Nanobody variants against a MOSC domain-containing protein

The starting design is a 122-residue nanobody that has no reliably modelled position on its target, a MOSC domain-containing protein from Intrasporangiaceae. All structures and binding effects described here are inferred by computation, not observed.

The target sequence, which may be one domain of the protein: MNATVSSLYIYPDSDSPGQELDSVDVTPSGPEGNRSKKHAVHLVSVDDYVATHPKANIVLDMDASVLARLVGEVVRLGDCTLRVTQSPSQCAGVYAEVVTPGSIAVDDELQVATA

The starting nanobody: EVQLVESGGGLVQPGGSLRLSCAASGFTIELYVMSWVRQAPGKGLEWIGEINKRGDTNYNPSLKSLVTISRDNSKNTLYLQMNSLRAEDTATYYCTASRRRSPGDFDAYKYWGQGTTVTVSS

A model of the two together, with the target as the first chain:
Amino acid sequence: MNATVSSLYIYPDSDSPGQELDSVDVTPSGPEGNRSKKHAVHLVSVDDYVATHPKANIVLDMDASVLARLVGEVVRLGDCTLRVTQSPSQCAGVYAEVVTPGSIAVDDELQVATA
Amino acid sequence: EVQLVESGGGLVQPGGSLRLSCAASGFTIELYVMSWVRQAPGKGLEWIGEINKRGDTNYNPSLKSLVTISRDNSKNTLYLQMNSLRAEDTATYYCTASRRRSPGDFDAYKYWGQGTTVTVSS
């Protein structure tokens, strides 16, 4: 899969603009510096991001439909592995939980753990 | 296909002002760190400044008072406003894009325009 990380964001609180990062350490509870959330990580496609600007952590250069089909899969980005758990009911993208903590950087390639 | 096309260059008198434009196609400038870079005749590349994905600007300290970078995401266009121009500002001006913040790290710049030439002369 040739999808890459286009942008990384954290939202330290629910009312402020996001902080753009070139890389982020992802802990078991989500990206370091992000506010506490029920879902540790929020991923979104480029097209959905520019359309609605959801408060997502990871913007991926891939089709939104392809991203949605990853629900149930384990993916690797940089040193981090994530299990994609569900699509949100109220916004674009997918949620994930952290399987292996690690660093994610812009341009990291998304790899699906199951072929 | 990706293109960056600069325009707005030309001849200007010392003390004058000029606004350069860079029209982007094939990618969304909002999701790139956009930069202006210049090259005076016989000289190396000089980084002017950047605008990051959130719209925050950062400038070469030696040029900070003379330049302003802005963008219009709805037109997919980057701008450089230059004021109080001097003969030493004569150069070819390039629009560039990178995935991350890379002030002066020209190897990290993924896309480059062809350049537009500014000549400051009386």

Residues are numbered sequentially along each chain, not by an antibody scheme. Each candidate carries a mutation of the current lead, the best binder so far, which is initially the starting design.

If tyrosine is put in place of Arg99 in CDR3, binding is likely to be poorer. A positive charge gives way to an aromatic ring, but neither version docks convincingly, so contacts cannot explain the decline.

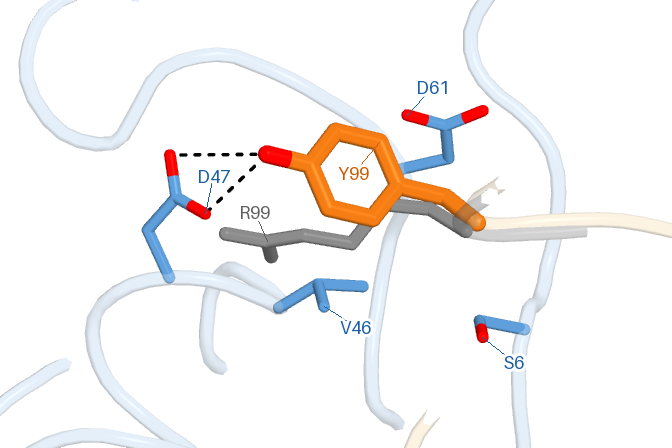
Tyrosine (orange) in place of Arg99 (gray), with the old binder laid onto the new pose and target Ser6, Val46, Asp47 and Asp61 in blue. Dashes in these pictures mark polar contacts in a single prediction; the text follows the consensus of the predictions, so the two can differ.

With asparagine in place of Val33 in CDR1, the interaction is predicted to be essentially unaffected. The new amide finds no lasting partner on the target, and valine stays.

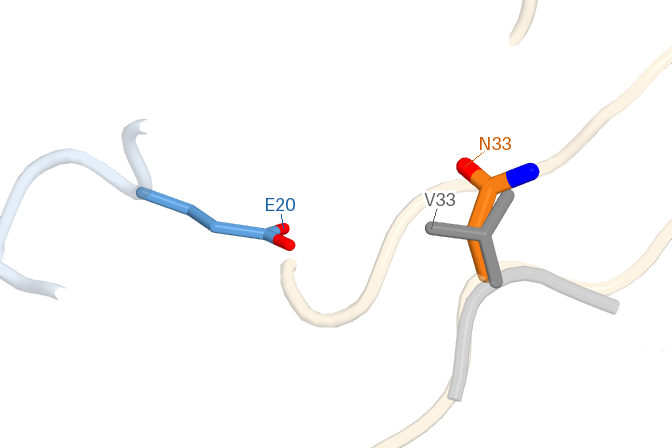
Asparagine in place of Val33, with target Glu20.

Isoleucine in place of Arg99 likely makes a looser binder. This branched hydrocarbon removes the charge and leaves the nanobody's placement unresolved.

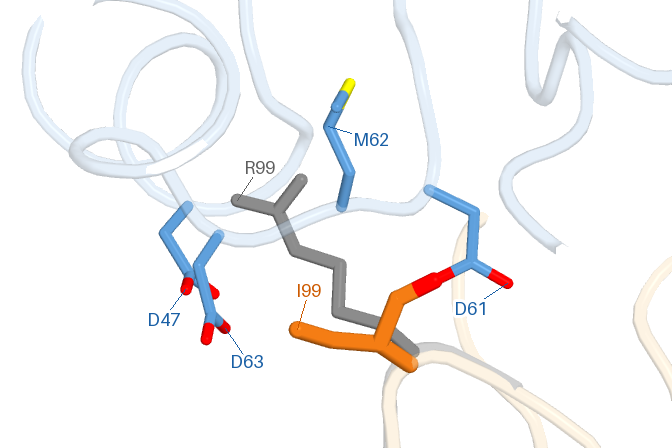
Isoleucine in place of Arg99, the old binder laid onto the new pose, with target Asp47, Asp61, Met62 and Asp63.

With arginine in place of Lys53 in CDR2, predicted affinity falls. The charge is preserved on a larger group, but without a dependable complex the cause is unclear.

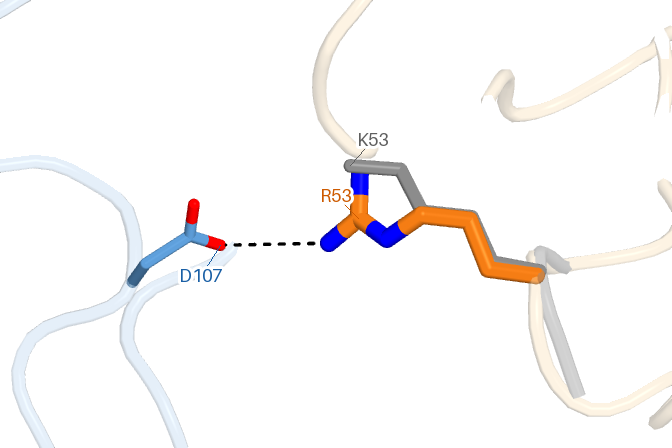
Arginine in place of Lys53, the old binder laid onto the new pose, with target Asp107.

Given lysine in place of Arg99, the nanobody is expected to bind about as strongly. The side chain remains long and positive, and the docking remains uncertain. Arginine is retained.

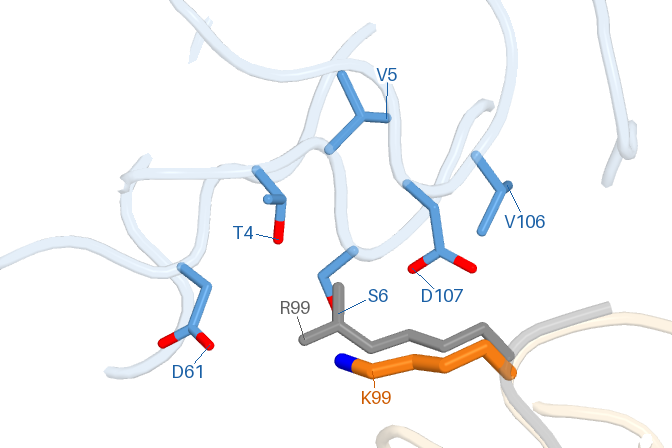
Lysine in place of Arg99, with target Thr4, Ser6, Asp61 and Asp107.

Threonine in place of Arg99 impairs modelled binding. This short, branched, polar residue yields no settled arrangement from which to read a reason.

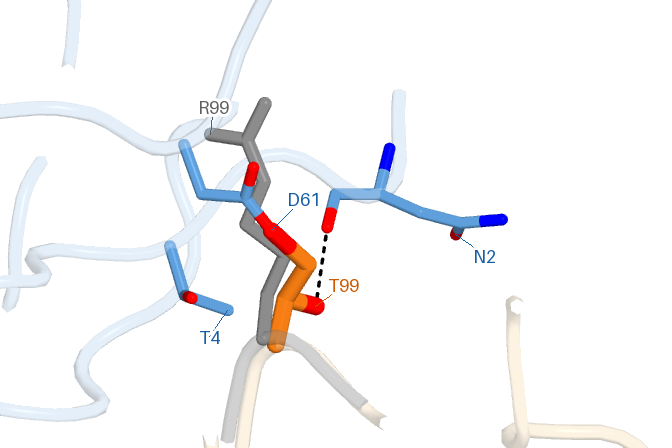
Threonine in place of Arg99, the old binder laid onto the new pose, with target Asn2, Thr4 and Asp61.

If isoleucine stands in place of Glu30 in CDR1, binding is likely to be weaker. An acidic side chain becomes hydrophobic, with no trustworthy contacts for either. The starting design remains the current lead.

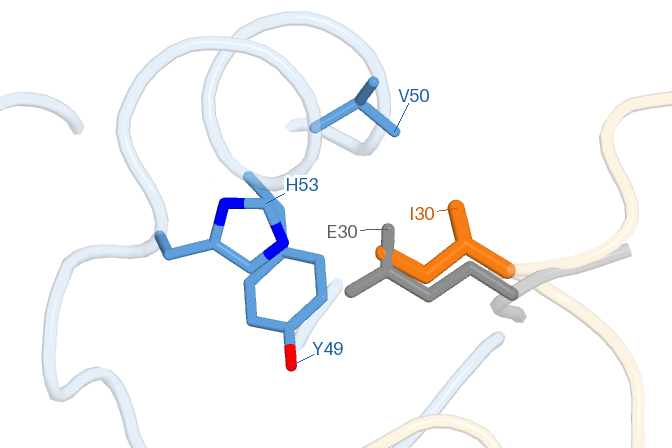
Isoleucine in place of Glu30, with target Tyr49, Val50 and His53.

With leucine in place of Arg54 in CDR2, the interaction is predicted to be strongly favoured. The previously unplaced nanobody now takes a definite position, with Leu54 resting against target Tyr9, on a strand, and the target loop residues Gly18, Gln19 and Glu20. A compact hydrophobic side chain plausibly suits the aromatic ring and adjoining loop better than a long, charged one that is costly to bury. This candidate becomes the current lead.

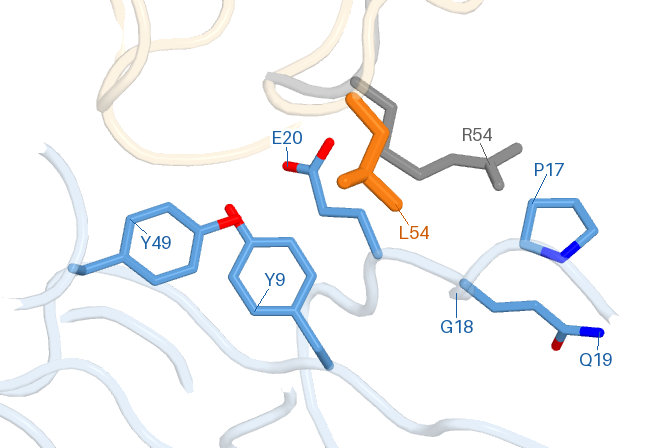
Leucine in place of Arg54, with target Tyr9, Gly18, Gln19 and Glu20.

Tyrosine in place of Thr28 in CDR1 likely makes the binder neither tighter nor looser. Threonine only grazes Val50 on a target helix, whereas tyrosine lies against it and hydrogen-bonds to target Asp47. Binder Glu30 also gains contact with Val50, and binder Arg99 forms a salt bridge to target Asp61. The added contacts bring no clear benefit, so the mutation is dropped.

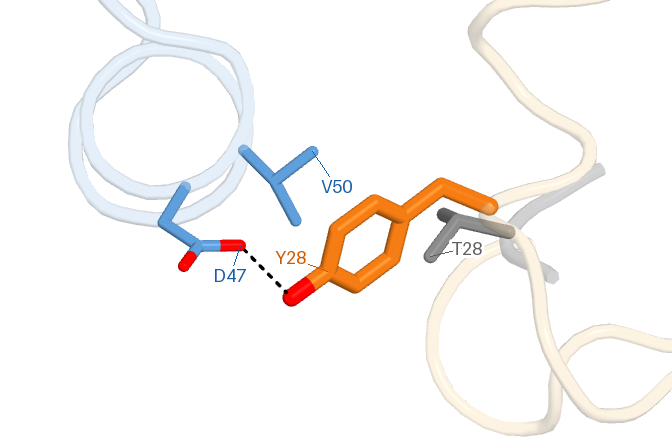
Tyrosine in place of Thr28, with target Asp47 and Val50.

With histidine in place of Arg99, computed affinity holds steady. Arginine hydrogen-bonds to target Thr4, leans on target Ser6 and Asp107, and makes a salt bridge with the latter. Histidine engages only Asp107, through packing and a hydrogen bond, while binder Leu31 loses contact with target Tyr49. The salt bridge thus seems dispensable, though the current lead is unchanged.

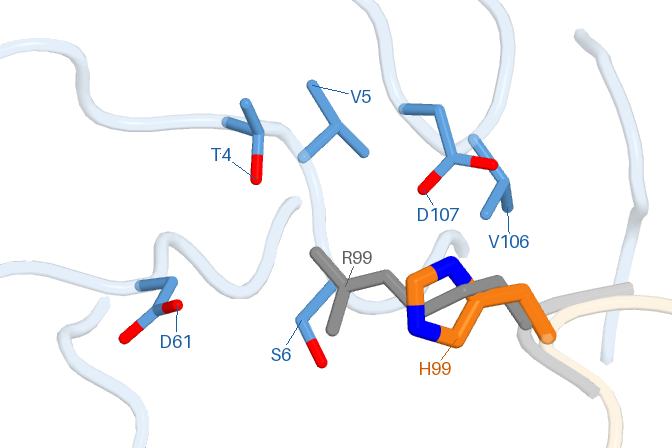
Histidine in place of Arg99, with target Thr4, Ser6 and Asp107.

Given arginine in place of Lys53, now alongside Leu54, the nanobody is expected to bind far less strongly. Lysine hydrogen-bonds to target Ser7 and the backbone of target Ser6. It also holds target Glu20 through packing, a salt bridge and a hydrogen bond from its own backbone. With arginine, the complex is no longer well defined. Since the charge is the same, the broad guanidinium group may simply not fit the site, and lysine stays.

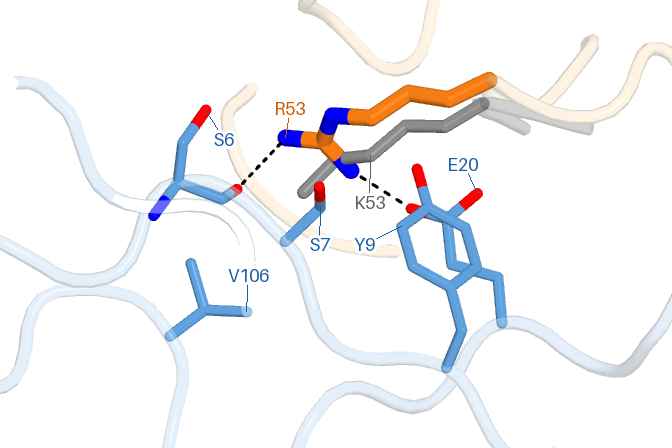
Arginine in place of Lys53, with target Ser6, Ser7 and Glu20.

Histidine in place of Lys53 severely impairs predicted binding. The lysine's links to target Ser6, Ser7 and Glu20 give way to an uncertain placement. Histidine is shorter and mostly neutral, which together with the arginine result suggests that the site needs a slender chain with a small charged tip.

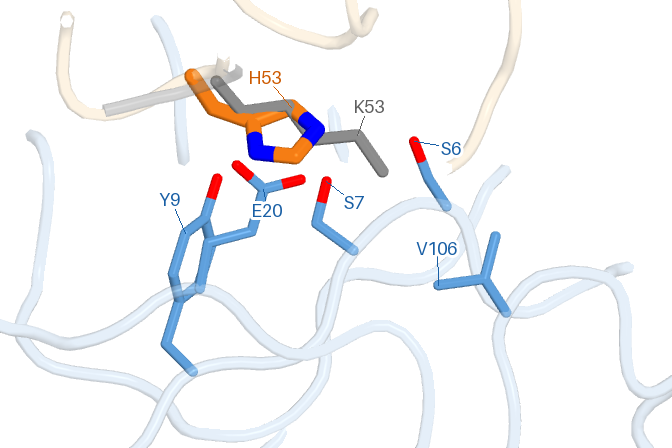
Histidine in place of Lys53, laid onto the earlier design's pose, with target Ser6, Ser7 and Glu20.

If proline is put in place of Leu54, binding is likely to be much poorer. Leucine covers target Tyr9 and Gly18 through Glu20, whereas the proline candidate has no reliable docking. Proline probably lacks the reach for this patch, and its ring may also distort the CDR2 backbone.

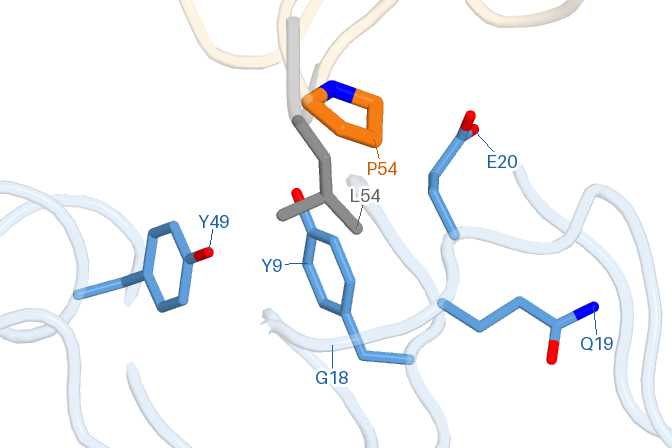
Proline in place of Leu54, with target Tyr9, Gly18, Gln19 and Glu20.

With serine in place of Arg99, the interaction is predicted to be favoured. Arginine's contacts with target Thr4, Ser6 and Asp107 reduce to a hydrogen bond with Asp107. Binder Leu31 also leaves target Tyr49, and binder Lys53 loses its salt bridge to target Glu20. These losses do not explain the gain, although a small, unbranched side chain may reach Asp107 with less crowding. Ser99 joins Leu54 in the current lead.

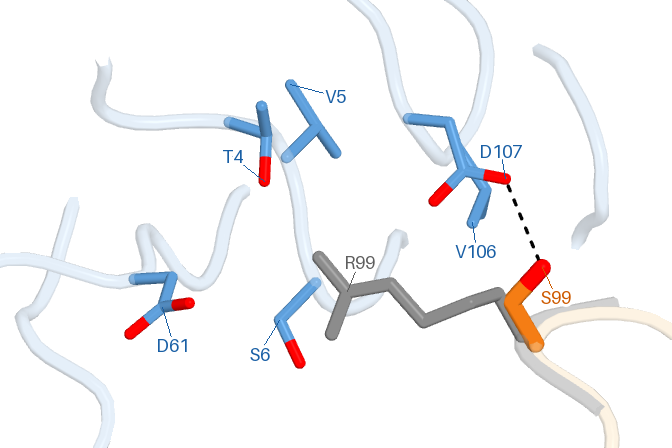
Serine in place of Arg99, with target Thr4, Ser6 and Asp107.

Tyrosine in place of Leu54 likely makes a far looser binder. In the current lead, leucine sits against target Tyr9, Gln19 and Glu20, but with tyrosine no credible binding mode emerges. The large, rigid ring may overfill a space that suits leucine, which is kept.

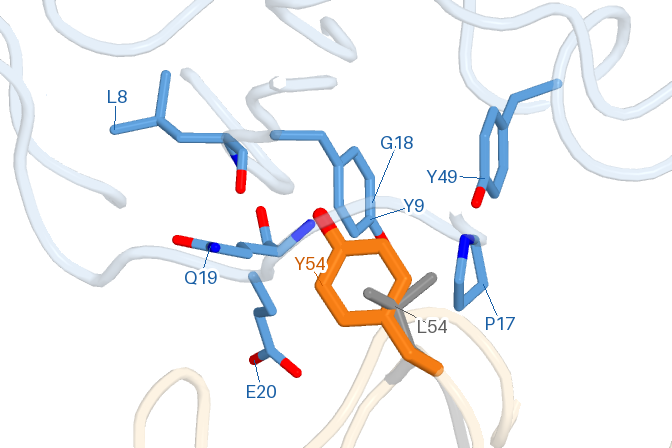
Tyrosine in place of Leu54, laid onto the earlier design's pose, with target Tyr9, Gln19 and Glu20.

With tyrosine in place of Asn52 in CDR2, predicted affinity rises. Asparagine both touches and hydrogen-bonds to target Glu20, while tyrosine keeps only the packing. Binder Leu54 gains a backbone hydrogen bond to Glu20, and binder Leu31 shifts from target Val50 to Tyr49. The ring may offer the glutamate a broader surface and help seat the neighbouring backbone. The mutation is carried forward.

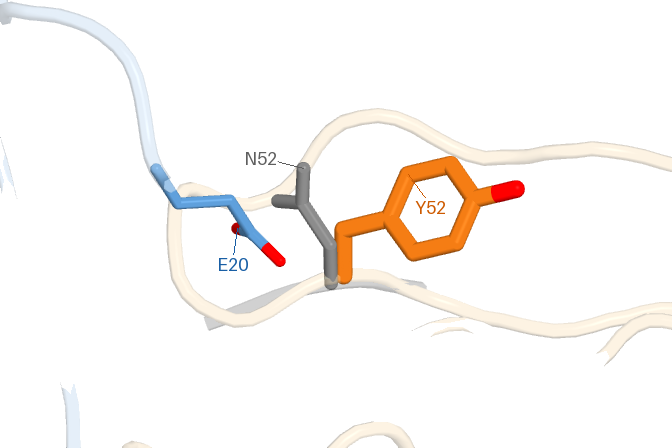
Tyrosine in place of Asn52, with target Glu20.

The best design overall combines Tyr52, Leu54 and Ser99. It is predicted to bind far better than the start, and its interface is modelled with moderate confidence.

Its sequence: EVQLVESGGGLVQPGGSLRLSCAASGFTIELYVMSWVRQAPGKGLEWIGEIYKLGDTNYNPSLKSLVTISRDNSKNTLYLQMNSLRAEDTATYYCTASSRRSPGDFDAYKYWGQGTTVTVSS

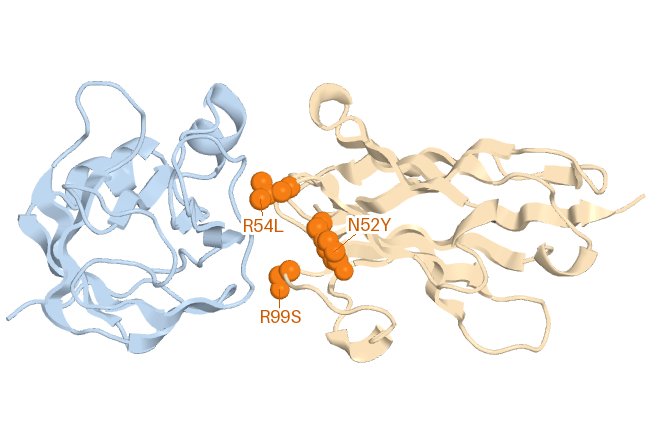
The whole final complex, with the target pale blue, the binder pale orange and the changed side chains Tyr52, Leu54 and Ser99 as orange spheres.

The predictions favour a binder whose CDR2 gathers around target Glu20. Binder position 54 calls for a medium-sized aliphatic side chain, leucine, against target Tyr9, Gln19 and Glu20. Position 53 calls for lysine, which reaches the target's Ser6 backbone and lies along Ser7 and Glu20. At position 52, tyrosine packing is preferred to asparagine's hydrogen bond.

In CDR3, serine is favoured at position 99, where it hydrogen-bonds to target Asp107. Binder Arg100 meets target Asp22 and Val106, and binder Arg101 contacts Asp22 and forms a salt bridge with Glu20, complementing this acidic surface. In CDR1, Glu30 hydrogen-bonds to target His53, and Leu31 rests on the target's helical Val46 and Tyr49. The roles of binder Leu31, Arg100 and Arg101 come from the model alone, since no candidate varies them.

The predictions disfavour arginine, proline or tyrosine at binder position 54 and arginine or histidine at 53. They also disfavour tyrosine, isoleucine or threonine at 99 and isoleucine at 30, though these are tested only in the poorly placed starting design. Side-chain fit in CDR2 appears to matter more to this target than extra contacts or salt bridges.